# Side-chain replacements in a minibinder against a fabid kinase domain

The target was a serine-threonine/tyrosine-protein kinase catalytic domain-containing protein from fabids.

Target sequence: MLKINAKSDVYSYGVVLLEIITRKRPVDPSFTDGQHVIQWVRGHLKSKKDPVEILDPKLQGYPDTQIQEMLQALGISLLCTSNWADDRPTMKDMMALLREI

Starting minibinder: SETVEERIERVERKLRENPNDLAVVLREFARLVLLSQLAAASGNEKNQSAVKRILKIIAERHPEFRDLAERVASLQSRLAEEAKQ

Backbone model:
């Protein structure tokens, strides 16, 4: 069995990262049906809407390179908040991902 | 290649140079969250202290991020304690 506490902390970091990226609360009043921000982000992506719409609106008009950096951070947050602890990044994975942004 | 320590220093520098640019603050705060995890997991106390100092600067300058910055600091302490065990 993997160490559950370390993987739970990765999940918690992922939620905080989502709040920073989206500027939404974990259960934000703007979400339908009282859904959690993780569900909101994943549902948005399943609906094939533009992922840029997930980001903080204050990023509107920023250069494409900076938008891509935030989309990469969004991807990291989704990996951190996987329902399966084994799919969540290790610290070695995190170092590799951080080098890309 | 840049070290974790050098990346933390760069985050601090960009926040110091751009204190009123909320887009820069958001981006650098996101980077700092990732660096917090790395500093805690590695057991590097110098880097952990540096991250906490920058989180305090963010919280003081941008009260809308105070709760998030405090949550990151708390998560860092918890992960660092678990990494020692």
């Amino acid at each position: 069995m993997l160490k559950i506490n370390a993987k739970s902390d990765v999940y918690s970091y992922g939620v905080v990262l989502l709040e920073i990226i989206t500027r939404k609360r974990p259960v934000d009043p703007s979400f339908t049906d009282g859904q959690h921000v993780i569900q909101w982000v994943r549902g948005h992506l399943k609906s094939k809407k533009d992922p840029v719409e997930i980001l903080d609106p204050k990023l509107q008009g920023y250069p494409d390179t900076q938008i891509q950096e935030m989309l990469q951070a969004l991807g990291i947050s989704l990996l951190c908040t996987s329902n399966w602890a084994d799919d969540r990044p290790t610290m070695k994975d995190m170092m590799a991902l951080l080098r890309e942004i | 290649s840049e070290t974790v320590e050098e990346r933390i220093e760069r985050v601090e520098r960009k926040l110091r140079e751009n204190p009123n640019d909320l887009a820069v603050v958001l981006r650098e705060f996101a980077r700092l969250v990732l660096l917090s995890q790395l500093a805690a997991a590695s057991g590097n106390e110098k880097n952990q202290s540096a991250v906490k100092r920058i989180l305090k600067i963010i919280a003081e300058r941008h009260p809308e991020f105070r709760d998030l910055a405090e949550r990151v600091a708390s998560l860092q302490s918890r992960l660092a304690e678990e990494a020692k065990q």

All structures here were computed rather than measured, so read every effect on binding as a prediction.

## 1. L22E

L22, in the binder's helix 2, rested against the target's K58. The L22E variant showed improved predicted binding over the starting design and became the reference, the best design so far, on which subsequent replacements were built. Glutamate kept the contact and added a salt bridge to K58, so the gain probably came from offering the lysine an opposite charge.

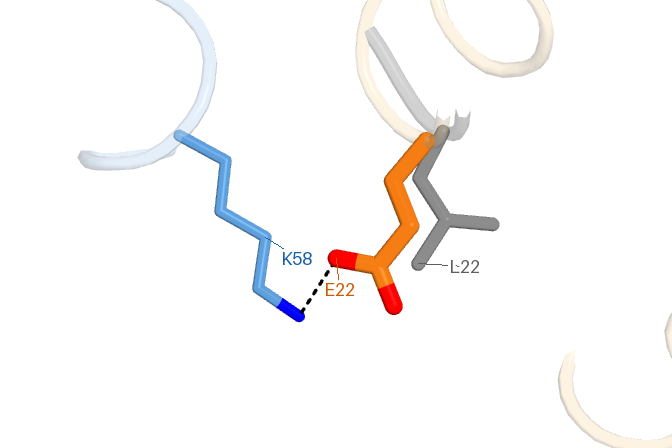
L22E beside target K58, with the old side chain gray, the new one orange and target residues blue. Here and below, any dashes link polar atoms that lie close in one sampled model; some don't hold up in repeat predictions, and the text doesn't count them.

## 2. R7L

R7, in the binder's helix 1, leaned on the target's L98. With R7L, the binder ended up binding far worse in the model, and arginine stayed. Leucine still touched L98, although binder R27 lost contact with target Q66. These small differences did not explain so large a drop.

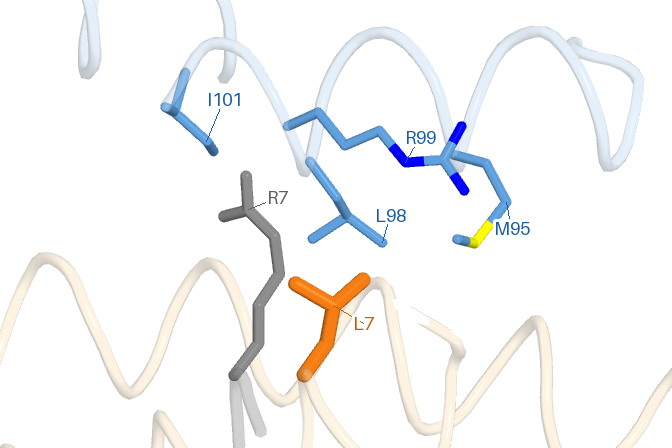
R7L with target M95, L98, R99 and I101.

## 3. A41G

Binder A41, in helix 2, touched the target's M91. Built from the reference, the A41G variant was predicted to be the stronger binder and took its place. Glycine only grazed target M91 and M95, but binder V33 and L34 now reached target L17, while some helix 1 contacts disappeared. Removing the methyl group may have let helix 2 settle differently against the target.

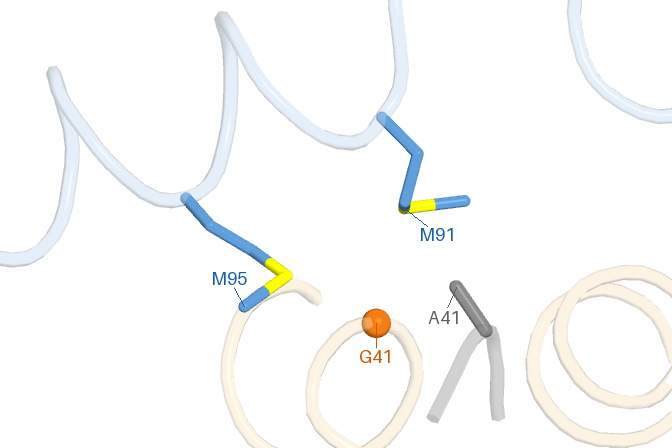
A41G near target M91 and M95.

## 4. L75M

L75, in the binder's helix 4, lay against target D9, S12 and Y13. Introducing L75M gave much looser predicted binding, and the reference was retained. Methionine kept S12 and Y13 but traded D9 for V16. Both side chains are hydrophobic, which suggested that leucine's particular shape mattered here.

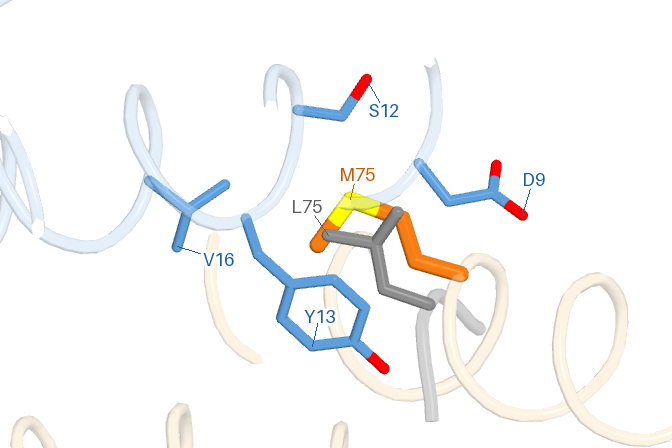
L75M among target D9, S12, Y13 and V16.

## 5. L38A/Q85A

Binder L38, in helix 2, met target M95 and L98, while Q85, at the C-terminus, had no lasting contact. The L38A/Q85A variant showed sharply reduced predicted binding and was dropped. A38 touched only M95, and A85 remained away from the target. Lost hydrophobic contact with L98 was the likelier cause, though neither replacement was tested alone.

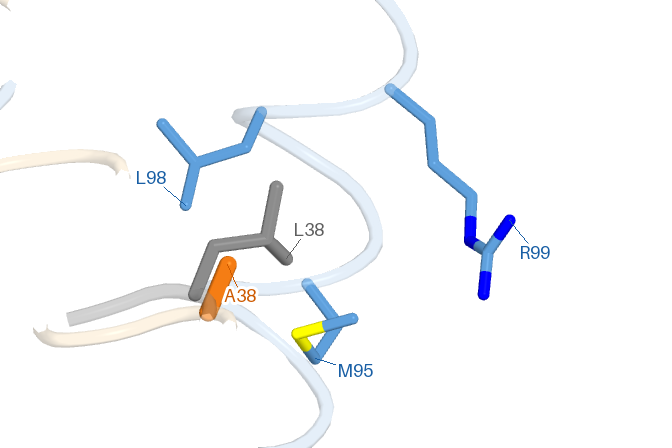
L38A facing target M95, L98 and R99.

## 6. L26Q

Binder L26, in helix 2, nestled among target I20, R23, D56, K58 and L59. As for L26Q, the binder ended up with worse modelled binding, so leucine remained. Glutamine hydrogen-bonded to D56 and the backbone of I20, but kept close packing only with L59. The new bonds apparently did not repay the lost packing and the cost of taking an amide out of water.

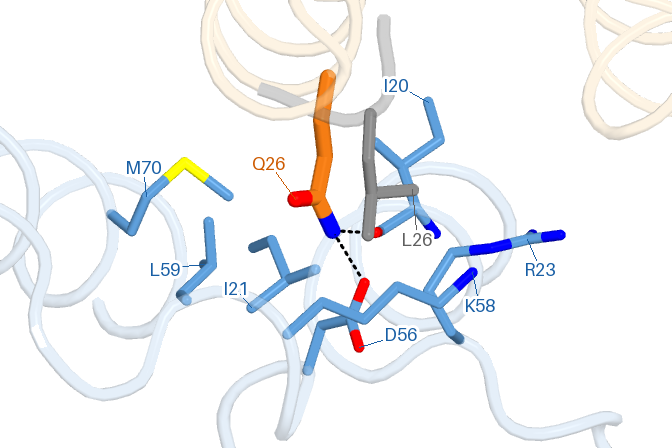
L26Q with target I20, R23, D56, K58 and L59.

## 7. S36Q/G41D

In the binder's helix 2, S36 touched and hydrogen-bonded to target Y13, and G41 skimmed target M91 and M95. The S36Q/G41D variant was predicted to be by far the weaker binder and was set aside. Q36 lost the hydrogen bond and hardly reached Y13, while D41 pressed against M95. Either the missing bond or a charge beside a hydrophobic methionine could have been responsible.

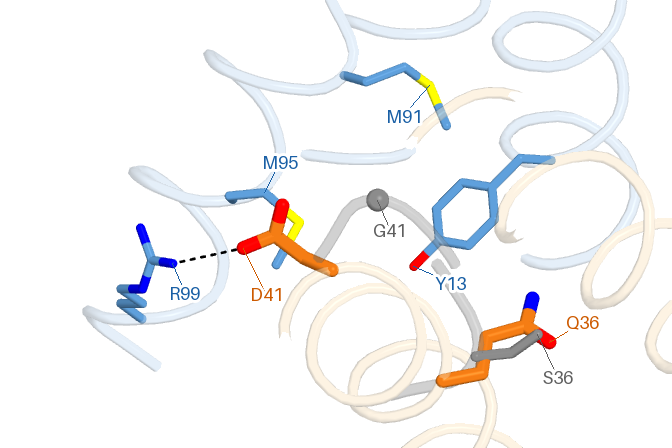
S36Q and G41D near target Y13, M91 and M95.

## 8. E22A

Binder E22 still lay against target K58, although the current reference model did not show a salt bridge. Introducing E22A led to much looser computed binding, and glutamate was kept. Alanine made no consistent contact, and the neighboring binder residue A23 also lost K58. Together with step 1, this suggested that position 22 needed enough length to reach the lysine, with negative charge a further benefit.

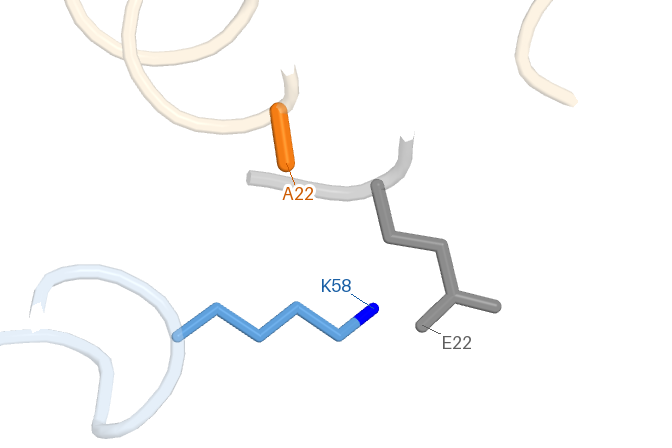
E22A beside target K58.

## 9. F65Y

F65, in the binder's helix 4, rested on target R23. The F65Y variant showed reduced predicted binding and was not kept. Tyrosine only brushed R23, and binder L26 lost its own contact with that arginine. The added hydroxyl may have been hard to accommodate without moving the ring away.

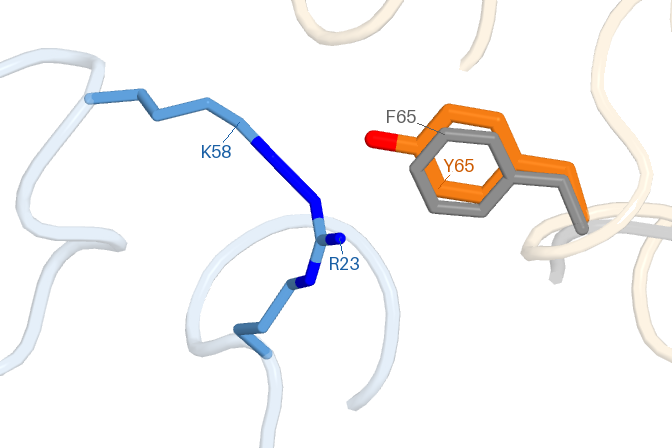
F65Y with target R23 and K58.

## 10. R7V

In this reference, R7 of the binder's helix 1 hydrogen-bonded to the backbone of target L98. With R7V, the binder ended up binding far worse by prediction, and arginine again stayed. Valine had no stable contact with the target. Since leucine had also fared badly despite touching L98, arginine's length or polar tip probably mattered more than hydrophobic contact.

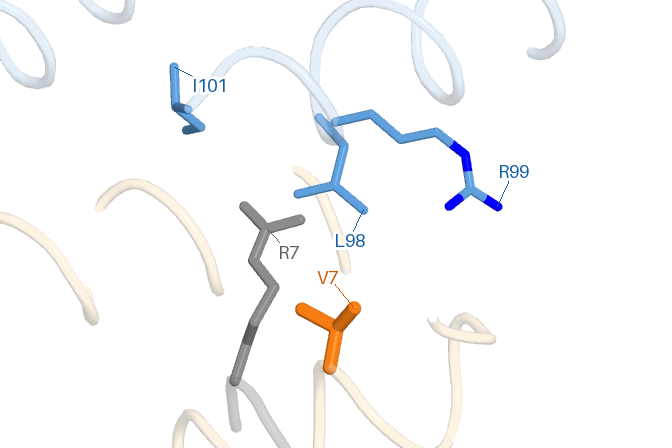
R7V near target L98, R99 and I101.

## 11. R27L/L75E

Binder R27, in helix 2, touched target Y62, Q66 and M70 and hydrogen-bonded to Q66. Binder L75 sat against target D9, S12 and Y13. Compared with the reference, the R27L/L75E variant was computed to be a much weaker binder and was discarded.

The binder shifted on the target, leaving L27 against E69 and M70 and E75 without a regular partner. Losing the hydrogen bond could have contributed, as could placing a negative charge near target D9, but the pair could not be disentangled.

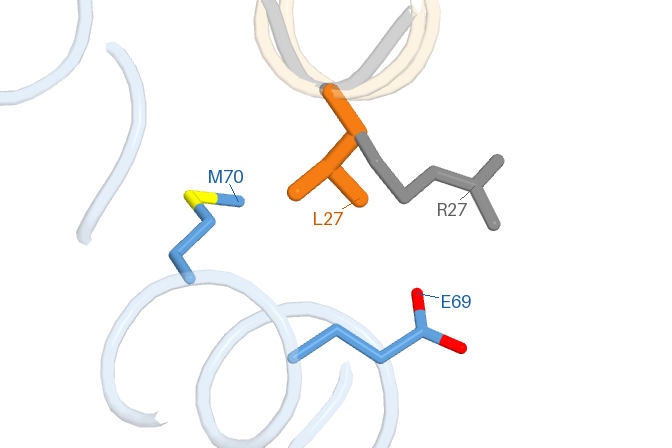
R27L with target E69 and M70, the old binder laid onto the new pose.

## 12. L75I/E82Q

In the binder's helix 4, L75 contacted target D9, S12 and Y13, while E82 touched target N5 and A6 and lay near the like-charged D9. Introducing L75I/E82Q gave far looser predicted binding, so the reference stood.

Isoleucine kept leucine's partners, and Q82 hydrogen-bonded to D9 and the backbone of A6, so the contacts offered no explanation. Isoleucine branches close to the backbone and may have suited the helix less well, but E82Q could not be ruled out as the cause.

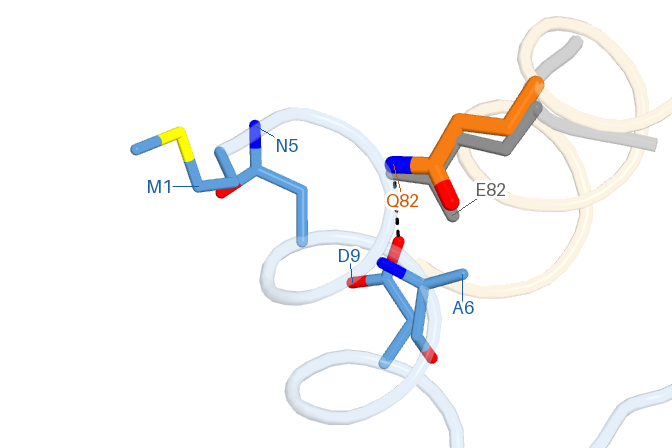
E82Q with target M1, N5, A6 and D9.

## 13. Q37V/L79F

Binder Q37, in helix 2, touched target Y13 and L98, and binder L79, in helix 4, touched target Y13 and M91. The Q37V/L79F variant showed improved predicted binding and became the reference. Both positions kept their partners, with valine adding M91 and M94 and phenylalanine adding D9 and V10. Fuller nonpolar coverage around Y13 and M91 was a plausible reason, although neither replacement could be credited alone.

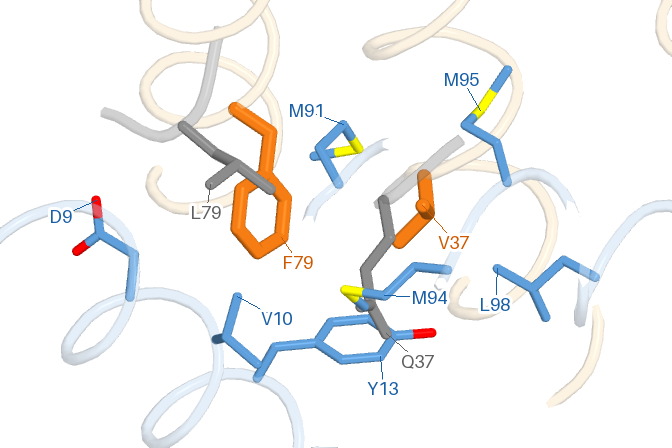
Q37V and L79F against target D9, V10, Y13, M91, M94 and L98.

## 14. L68I

Binder L68, in helix 4, lay across target V16, E19 and I20. As for L68I, the binder ended up binding about as well as before in the model, and the reference kept its leucine. Isoleucine retained only I20, suggesting that the other contacts from this position contributed little.

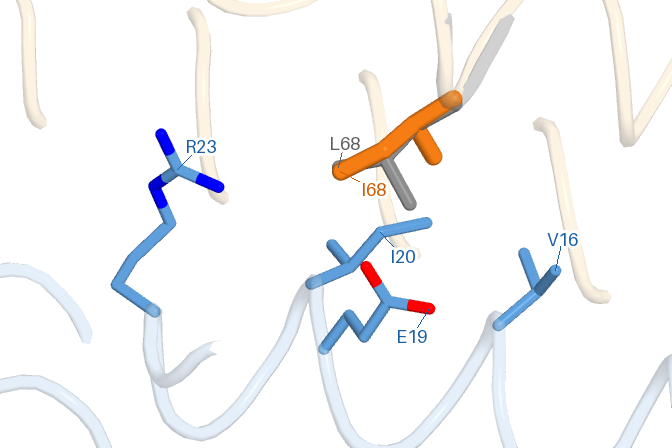
L68I with target V16, E19, I20 and R23.

## 15. E82D

Binder E82, in helix 4, touched target A6 and remained close to the negative charge of target D9. The E82D variant was predicted to be neither appreciably stronger nor weaker than the reference and was not carried forward. The shorter aspartate scarcely reached A6 and no longer crowded D9. Either the two effects cancelled or neither mattered much.

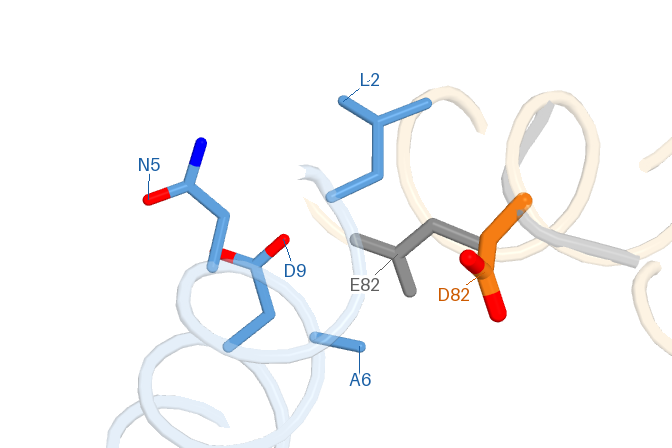
E82D near target L2, N5, A6 and D9.

## 16. A23G

Binder A23, in helix 2, sat against target K58 and Y62. Introducing A23G left predicted binding roughly steady, and alanine was retained. Glycine made only glancing contact with target K58 and L59, so the methyl group seemed to add little.

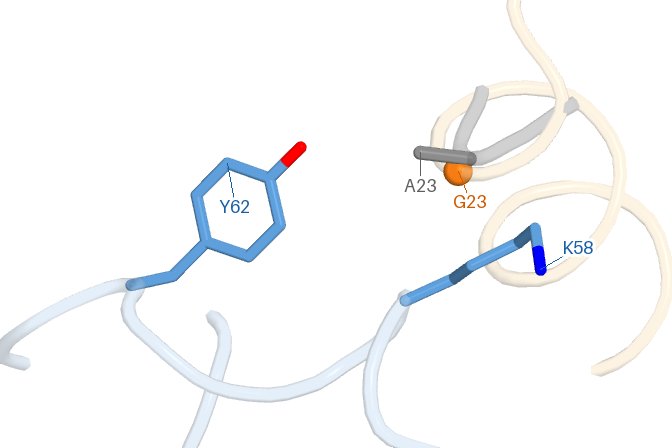
A23G beside target K58 and Y62.

## 17. L26F/L34I

In the binder's helix 2, L26 contacted target I20, R23, D56, K58 and L59, and L34 contacted target L17, A73 and L98. The L26F/L34I variant showed reduced predicted binding and was not adopted. F26 gained I21 but lost K58, while I34 kept L98 and exchanged L17 and A73 for I101. The bulkier ring or the withdrawal from L17 and A73 might each have spoiled the fit.

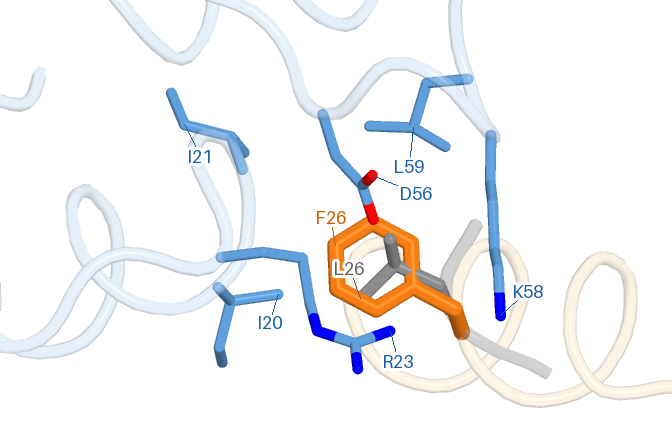
L26F among target I20, I21, R23, D56, K58 and L59.

## What this target wants from a binder

The best design came from step 13 and carried L22E/Q37V/A41G/L79F. It was predicted to bind far better than the starting design, with a confidently modelled interface.

Final minibinder: SETVEERIERVERKLRENPNDEAVVLREFARLVLLSVLAAGSGNEKNQSAVKRILKIIAERHPEFRDLAERVASLQSRFAEEAKQ

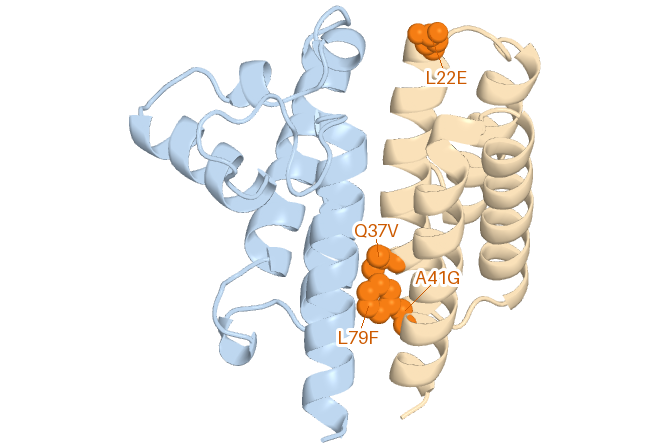
The final complex, with the target pale blue, the binder pale orange and side chains that differ from the start as orange spheres.

The predictions favored a mostly hydrophobic face on binder helices 2 and 4. Leucine was preferred at binder position 26, beside target I20 and L59, and at 75, against target S12 and Y13. Phenylalanine suited position 65, on target R23, and glycine suited 41, near target M91. Paired replacements also supported leucine at 34 and 38, and valine at 37 together with phenylalanine at 79, covering the target surface around Y13, L17, M91 and L98.

Among the binder's charged residues, the models favored glutamate at 22, facing target K58, and arginine at 7, even though R7 had no steady contact in the final complex. Binder R31, R71 and R78 formed salt bridges with target E69, E19 and D9, respectively, but were never varied. Positions 23, 68 and 82 tolerated the conservative single replacements tried.

The predictions argued against shortening binder residue 22, putting leucine or valine at 7, adding a hydroxyl at 65, or exchanging the packing at 26 for hydrogen bonds. Every variant that replaced L75 fared far worse, and acids at 41 or 75 deserved caution, though both were tested only in pairs. Overall, the models favored hydrophobic side chains of a fitting shape, bordered by complementary charges.